A nanobody against an XRE-family helix-turn-helix domain

The starting design is a nanobody of 124 residues that has no well-defined seat on its target when the two are modeled together. The target is the XRE-family helix-turn-helix domain of a DNA-binding transcriptional regulator from Bacillales. All structures and effects on binding described here are computed estimates, and none has been tested by experiment.

Target sequence: MRHWLIIARTEGEVSFTQEEIATKVNVKRQYYGMIEKGTRTPSVSLAKRIANILNFNWVIFFDSKGNNMLLSEADLHRKSEYKSDIS

Starting nanobody: QVQLVESGGGLVQAGDSLRLACAASGITFSSYSMGWFRQAPGKEREYIARIIAFLGRTYYADSVKGRYTISRDNAKNTAYLQMNSLKPEDTANYYCAARRPSPDYYDLDHFDYWGQGTQVTVSS

Predicted complex (target, then binder):
Amino acid sequence: MRHWLIIARTEGEVSFTQEEIATKVNVKRQYYGMIEKGTRTPSVSLAKRIANILNFNWVIFFDSKGNNMLLSEADLHRKSEYKSDIS
Amino acid sequence: QVQLVESGGGLVQAGDSLRLACAASGITFSSYSMGWFRQAPGKEREYIARIIAFLGRTYYADSVKGRYTISRDNAKNTAYLQMNSLKPEDTANYYCAARRPSPDYYDLDHFDYWGQGTQVTVSS
Repeated sequence: MRHWLIIARTEGEVSFTQEEIATKVNVKRQYYGMIEKGTRTPSVSLAKRIANILNFNWVIFFDSKGNNMLLSEADLHRKSEYKSDIS
Repeated sequence: QVQLVESGGGLVQAGDSLRLACAASGITFSSYSMGWFRQAPGKEREYIARIIAFLGRTYYADSVKGRYTISRDNAKNTAYLQMNSLKPEDTANYYCAARRPSPDYYDLDHFDYWGQGTQVTVSS
């Protein structure tokens, strides 16, 4: 369960349903729900779209801290170490 | 058993500052978003501020923006509300609240646990 993602969607300045986010990033609601549950990992392109809407650093999807641990604001804005994700 | 205990309330003069603390037990504090609310006599409870879990972002009601600061110390399981430039209309009972992460919660005012409150009285 990606609790940080659930919080980003439901507790920002504006709260979104899963369906609203899924529509904005052009995926089915069920697929977005699997991303929140942690049973699916989004593509880099999809991760960037979600992160742009919800205003966080997309790298959190691929950082082990982001899946199971509390993250500081500095950790969320740290530069990506993934150079291979450019494609 | 979840317990939220507010402290730091009291009687102050207009223009003074005051810091409230909310000590939490019985939860994994770092996973909970924290909020502060207040209720003046005869009025509905008013949202003041929240700090969300993991991301650490803060949000404020317009009535306190620029004067109040919410913060948290996860090592101490404690949330804080720094209140500056206090006015008589800030007089109220101040409540701390905690919200667990849930995919089903869309209401920004939804909080699962509440403290008993601490009174702040600002004299002119």

Residues are numbered sequentially along each chain, not by an antibody scheme. Replacements are made in the nanobody's three binding loops, CDR1, CDR2 and CDR3. Each mutant is compared with the parent sequence, meaning the best design so far.

The first mutant carries p.Tyr105Arg in CDR3, and the predicted verdict is neutral for binding. The tyrosine has no assignable partner, and the longer, positively charged arginine only grazes target Thr10 and Ser15. The parent sequence is kept.

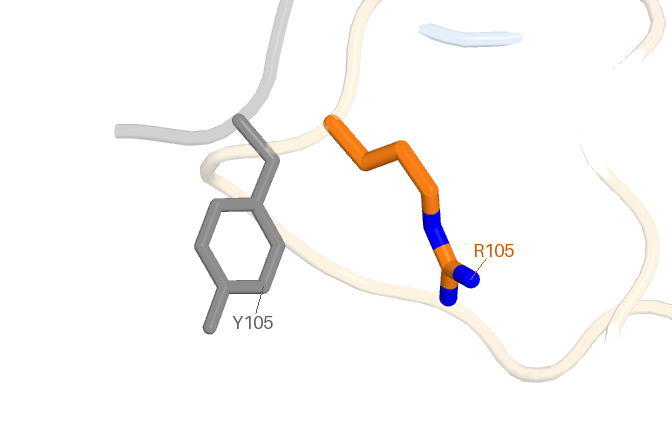
Close-up of p.Tyr105Arg, with the old side chain gray and the new one orange; target residues, blue in these views, are too distant to be drawn here. Here and below, any dashes link polar atoms that lie close in one sampled model; only those that persist from model to model count as bonds in the text.

The neighboring CDR3 replacement, p.Tyr106Arg, can be called neutral for predicted binding. Neither the aromatic ring nor the positive side chain gives the nanobody a definite position, and the replacement is not adopted.

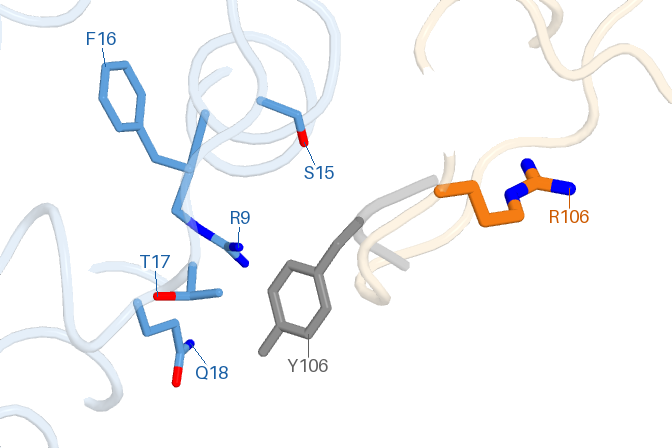
Close-up of p.Tyr106Arg with target Arg9, Ser15, Phe16, Thr17 and Gln18.

Introduced together into CDR3, p.Pro103Asp, p.Tyr106Asp and p.Leu108Pro are a predicted setback. They add two negative charges, remove two large side chains and relocate a proline. The complex remains too uncertain for contacts to explain the decline.

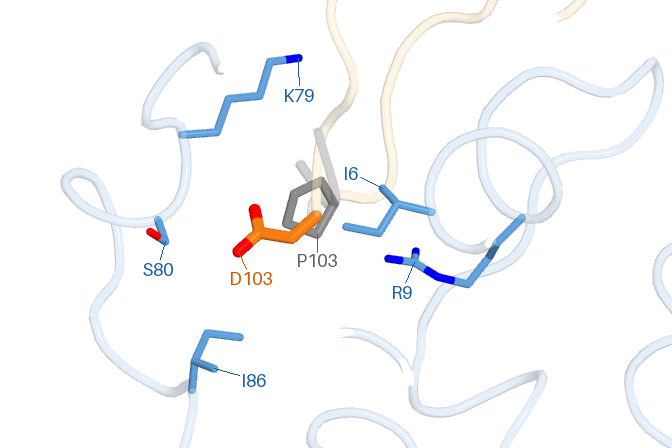
Close-up of p.Pro103Asp with target Ile6, Arg9, Lys79, Ser80 and Ile86, the old binder laid onto the new pose.

If p.Arg99Thr is tested, it is expected to come out behind the parent sequence. A long, positive side chain at the base of CDR3 gives way to a short, branched, neutral one. Neither has a reliable partner, so the cause is unclear.

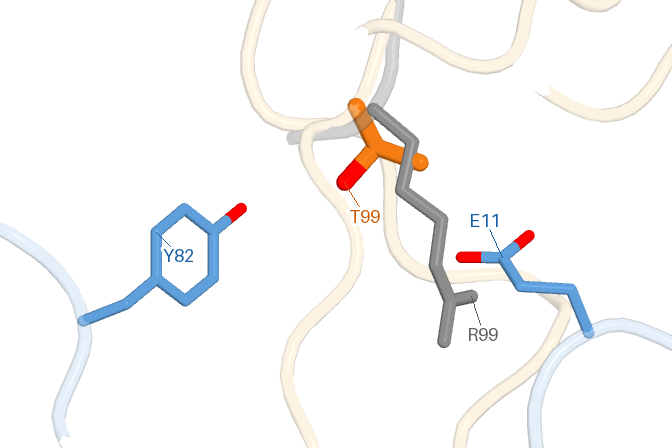
Close-up of p.Arg99Thr with target Glu11 and Tyr82, the old binder laid onto the new pose.

The next mutant combines p.Ser31Gly and p.Ser33Asn in CDR1 with p.Leu108Asn in CDR3, and is predicted to destabilize binding. Glycine loosens the backbone, while the asparagines replace a small hydroxyl side chain and a hydrophobic one. No settled interface shows which matters.

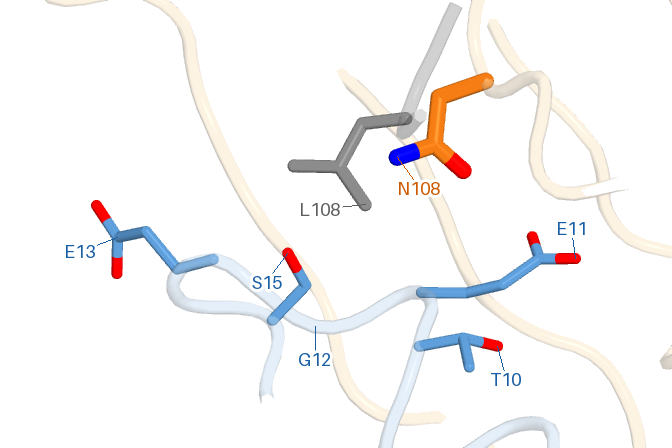
Close-up of p.Leu108Asn with target Thr10, Glu11, Gly12, Glu13 and Ser15.

The combination of p.Ile52Ala and p.Ala53Tyr in CDR2 with p.Tyr105Asp in CDR3 counts as a loser for predicted binding. It shifts bulk along CDR2 and makes position 105 acidic. The nanobody's placement is still unresolved, so the loss cannot be traced.

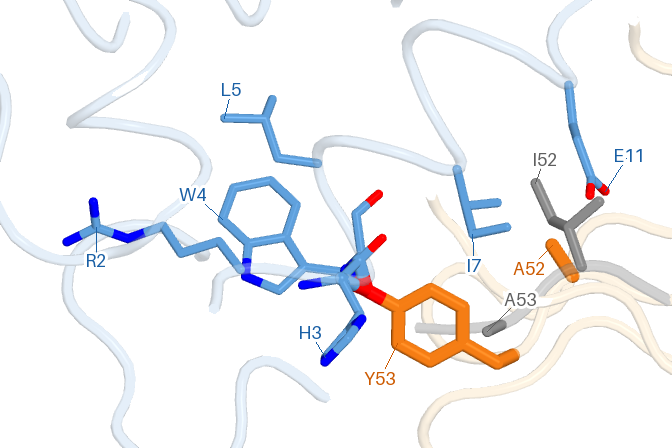
Close-up of p.Ala53Tyr and p.Ile52Ala with target His3, Trp4, Ile7 and Glu11, the old binder laid onto the new pose.

Made together, p.Tyr59Trp in CDR2 and p.Arg100Leu and p.Tyr105Arg in CDR3 are a setback for modeled binding. The arginine at 105 is neutral alone, which casts suspicion on the larger ring or the leucine, but there are no trustworthy contacts to check.

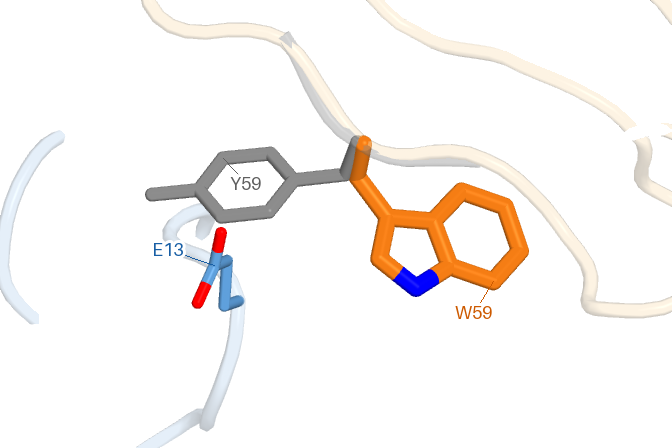
Close-up of p.Tyr59Trp with target Glu13, the old binder laid onto the new pose.

A mutant with p.Arg50Gly in CDR2 and p.Ser102Pro and p.Pro103Ala in CDR3 is expected to trail the parent sequence. It strips a charged side chain from CDR2 and moves a rigid proline one place along CDR3. Again no definite complex emerges to supply a reason.

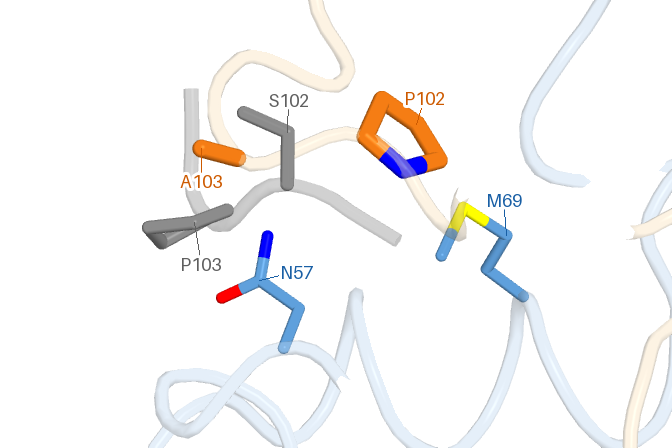
Close-up of p.Pro103Ala and p.Ser102Pro with target Asn57 and Met69, the old binder laid onto the new pose.

For p.Ala53Leu and p.Leu55Thr in CDR2 with p.Pro101Met in CDR3, the computed verdict is destabilizing. Hydrophobic bulk moves from position 55 to 53, and CDR3 loses a backbone restraint. The binding mode stays uncertain, and the starting design remains the parent sequence.

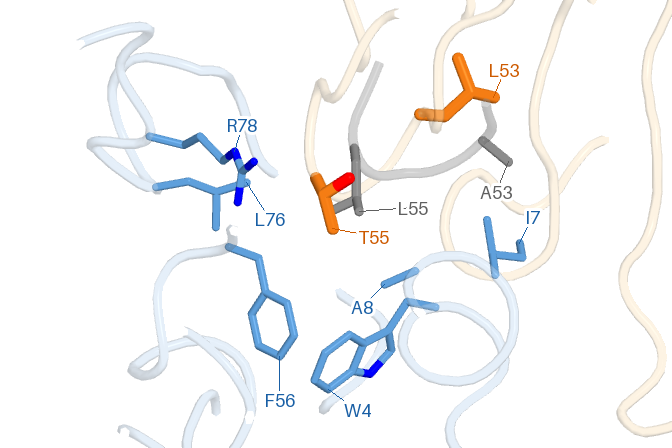
Close-up of p.Leu55Thr and p.Ala53Leu with target Trp4, Ile7, Ala8 and Phe56.

The set of p.Ala53Pro in CDR2 with p.Pro103Ser and p.Tyr105Arg in CDR3 can be called a winner for predicted binding. A defined interface appears where there was none. Pro53 rests against Ile7 of the target's N-terminal helix, and the backbone of Ser103 forms a hydrogen bond with target Arg9. Arg105 lies along target Ser15 and Thr17, hydrogen bonds to the backbone of Ser15 and makes a salt bridge with target Glu20.

Proline offers a compact nonpolar surface suited to isoleucine, while serine has a freer backbone than the proline it replaces. Since Arg105 alone is neutral, it presumably needs one or both companions to bring it into position. All three replacements enter the parent sequence.

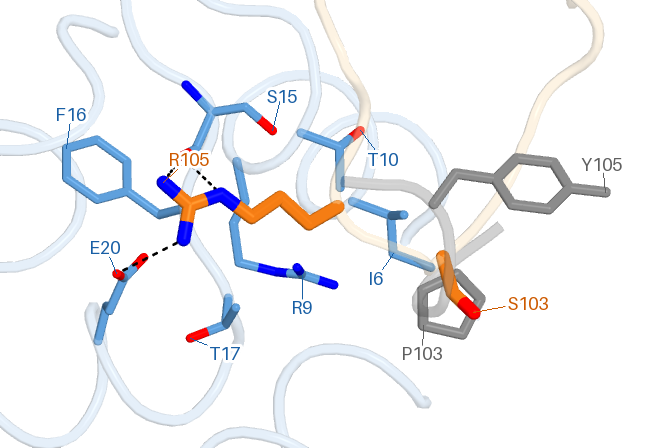
Close-up of p.Tyr105Arg and p.Pro103Ser with target Arg9, Ser15, Thr17 and Glu20.

Introduced into this binder, p.Arg105Glu is a large predicted setback. The arginine's links to target Ser15, Thr17 and Glu20 disappear along with any defined placement. Glutamate cannot donate a hydrogen bond to the backbone and would bring negative charge toward Glu20. This single replacement suggests that the arginine, though insufficient alone, now anchors the complex.

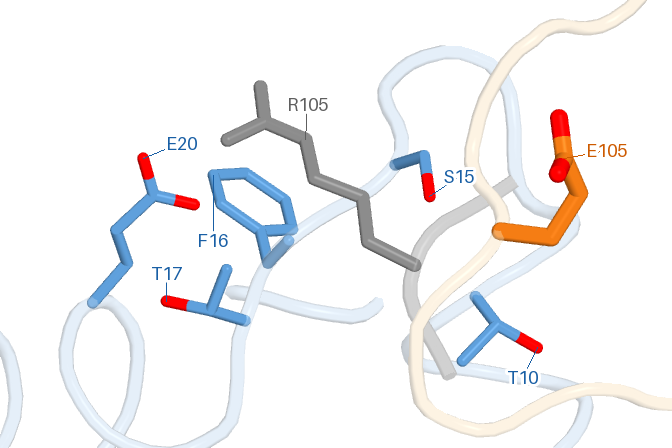
Close-up of p.Arg105Glu with target Ser15, Phe16, Thr17 and Glu20, the mutant laid onto the earlier design's pose.

If p.Leu55Gly, p.Arg105Tyr and p.Leu108Pro are tested together, they are expected to fall far behind the parent sequence. In the parent, Leu55 of CDR2 covers target Trp4 and Ala8, Leu108 of CDR3 leans on target Glu11, and Arg105 pairs with target Glu20. The mutant has no dependable pose. Glycine has no side chain to bury, tyrosine cannot make the salt bridge and proline constrains the loop, so any of them could be responsible.

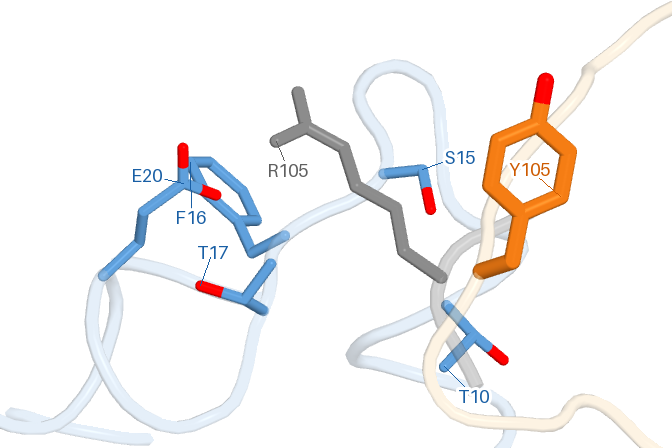
Close-up of p.Arg105Tyr with target Ser15, Phe16, Thr17 and Glu20, the mutant laid onto the earlier design's pose.

Another mutant joins p.Leu55Phe in CDR2 to p.Arg100Glu and p.Tyr106Arg in CDR3, and is predicted to stabilize binding. The nanobody shifts, and Phe55 meets target Leu71 where the leucine touched Trp4 and Ala8. Arg100 only brushed target Glu11, and Glu100 has no lasting partner. Tyr106 lay against Glu11 and bonded through its backbone to target Ser15, whereas Arg106 forms a salt bridge with Glu11. Arg105 loses its hydrogen bond to the Ser15 backbone.

The new charge pair and the larger hydrophobic ring are plausible sources of the gain, though their effects cannot be separated, and Arg106 alone is neutral in the starting design. All three replacements are carried forward.

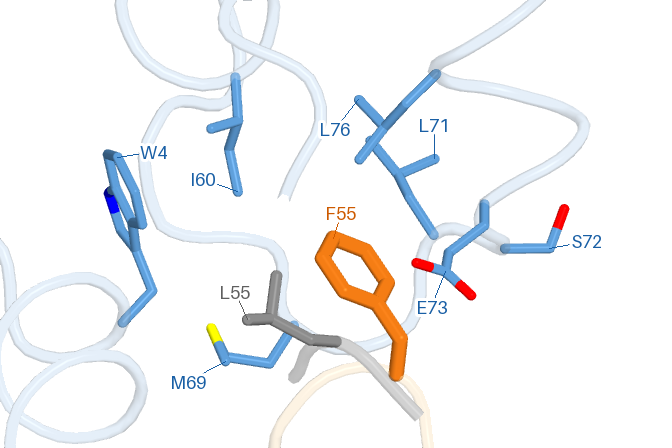
Close-up of p.Leu55Phe with target Trp4, Ile60, Met69, Leu71 and Leu76.

The CDR2 replacement p.Arg57His rates as a winner for modeled binding. The arginine donates a hydrogen bond to the backbone of target Asn55, while the histidine sits against that same loop residue without the bond. The pose shifts, and binder Phe55 leaves target Leu71. A compact ring may fit here better than a long, charged chain, although the contacts alone do not explain the gain. His57 joins the parent sequence.

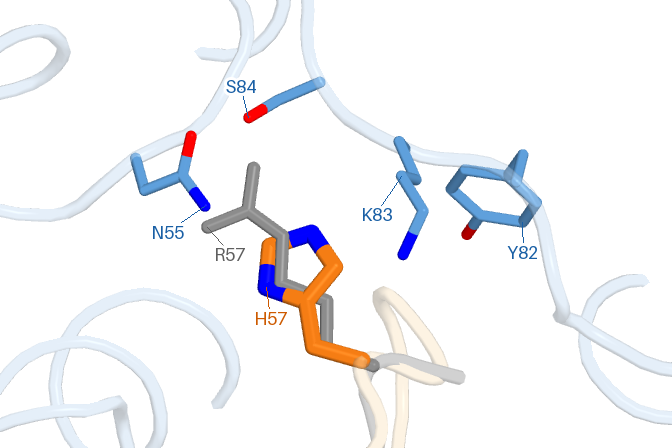
Close-up of p.Arg57His with target Asn55, Tyr82, Lys83 and Ser84, the old binder laid onto the new pose.

Placed in CDR1, p.Ser30Arg is a neutral change for predicted binding. The serine makes no persistent contact, and the arginine reaches target Leu76 as the pose shifts. Leucine offers no partner for the charge, which may be why the added contact brings no clear benefit. Ser30 stays.

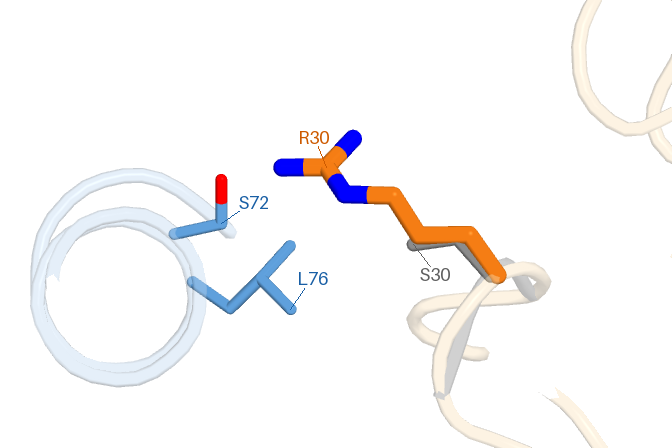
Close-up of p.Ser30Arg with target Ser72 and Leu76, the old binder laid onto the new pose.

A mutant with p.Tyr59Gln in CDR2 and p.Ser102Thr and p.Arg106Ser in CDR3 is expected to finish far behind the parent sequence. In the parent, Tyr59 lies over target Gly12 and Glu13 and hydrogen bonds to the Glu13 backbone. Ser102 lightly touches target Ile6, Thr10 and Glu11, and Arg106 by now only skims Glu11 and Ser15. The mutant no longer docks in a defined way. Losing a flat ring over the exposed backbone of a glycine-containing loop is a plausible cause, but added branching at 102 or lost charge at 106 may contribute.

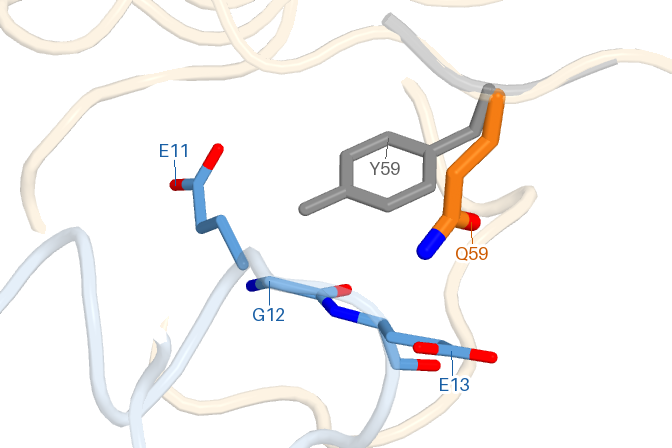
Close-up of p.Tyr59Gln with target Glu11, Gly12 and Glu13, the mutant laid onto the earlier design's pose.

For p.Phe54Leu in CDR2, the computed verdict is strongly destabilizing. The phenylalanine contacts target His3, Trp4 and Ile7. The leucine keeps Trp4 and Ile7 and exchanges His3 for Ala8, while the nanobody shifts and its Ile52 parts from Ile7. These modest differences do not fully explain so large a loss. Hydrophobicity is apparently not enough, and the broad aromatic face probably fits beside the tryptophan better than a branched chain does. Phe54 is retained.

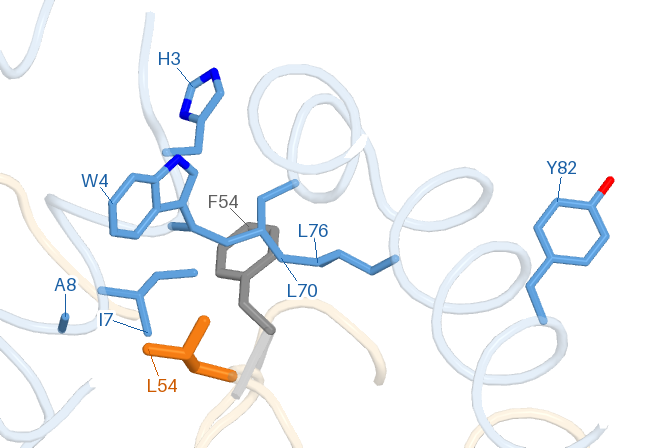
Close-up of p.Phe54Leu with target His3, Trp4, Ile7, Ala8 and Leu70.

At the base of CDR3, p.Arg99His can be called a winner for predicted binding. The arginine presses against target Glu11 and forms a salt bridge with it, whereas the histidine hardly reaches it. In the shifted pose, binder Pro101 settles against target Ile7 and Glu11, and binder Phe54 gains target Ile60 while leaving His3 and Ile7. Binder Ile52 also loses Ile7. This reseating seems to outweigh the lost salt bridge. Threonine at 99 fares worse in the starting design, so the benefit may depend on the histidine ring or on the interface now around it. His99 is kept.

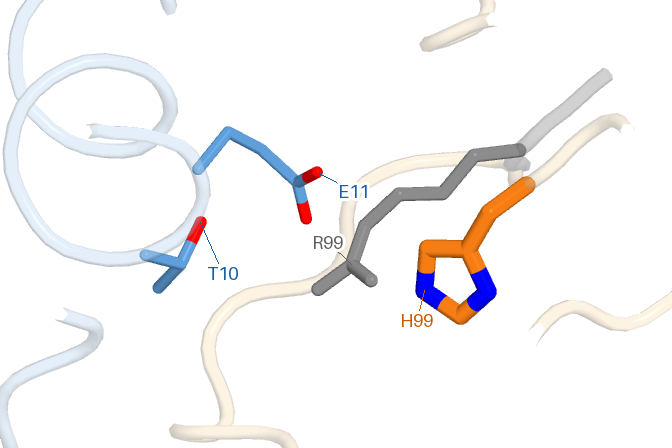
Close-up of p.Arg99His with target Thr10 and Glu11.

This mutant is the best design overall, with a confidently modeled interface and predicted binding far better than that of the start. It carries p.Ala53Pro, p.Leu55Phe, p.Arg57His, p.Arg99His, p.Arg100Glu, p.Pro103Ser, p.Tyr105Arg and p.Tyr106Arg.

Final nanobody: QVQLVESGGGLVQAGDSLRLACAASGITFSSYSMGWFRQAPGKEREYIARIIPFFGHTYYADSVKGRYTISRDNAKNTAYLQMNSLKPEDTANYYCAAHEPSSDRRDLDHFDYWGQGTQVTVSS

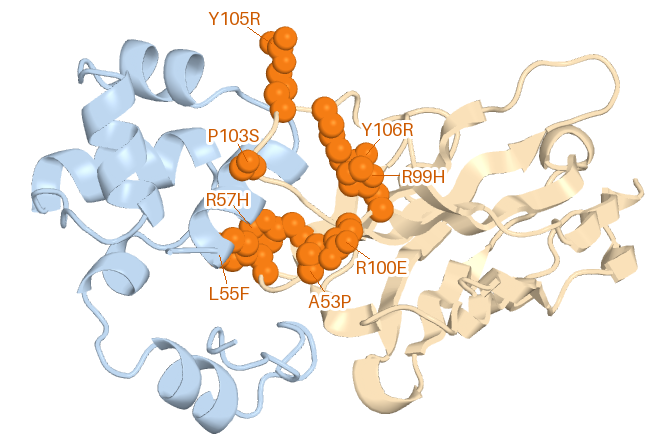
The whole final complex, with the target pale blue, the binder pale orange and the side chains that differ from the start as orange spheres.

The predictions favor a binder that covers the target's N-terminal helix with nonpolar rings and meets the following loop with polar and positive groups. In CDR2, Phe54 contacts target Trp4 and Ile60, Phe55 contacts target Trp4, Ala8 and Phe56, and His57 rests on target Asn55. The binder's compact Pro53 and Pro101 meet target Ile7, and its Tyr59 lies over target Gly12 and Glu13, bonding to the backbone.

Target Glu11 is the hub. It receives hydrogen bonds from binder Ser33 and, at its backbone, from Arg50, pairs with Arg106, and is flanked by Ile52, Pro101 and Leu108. In CDR3, the backbones of Ser103 and Arg106 bond to target Arg9 and Ser15, respectively, while Arg105 runs along target Ser15 to Thr17 and pairs with Glu20.

The clearest modeled preferences, each from a single replacement, are for arginine over glutamate at binder position 105, phenylalanine over leucine at 54, and histidine over arginine at 57 and 99. Keeping Tyr59, Arg106, Leu108 and a large hydrophobic residue at 55 is also favored, though only on evidence from combined changes. The predictions argue against an acid facing target Glu20, against trimming the rings beside target Trp4, and against assuming that an extra contact or salt bridge is a gain regardless of how the whole nanobody sits.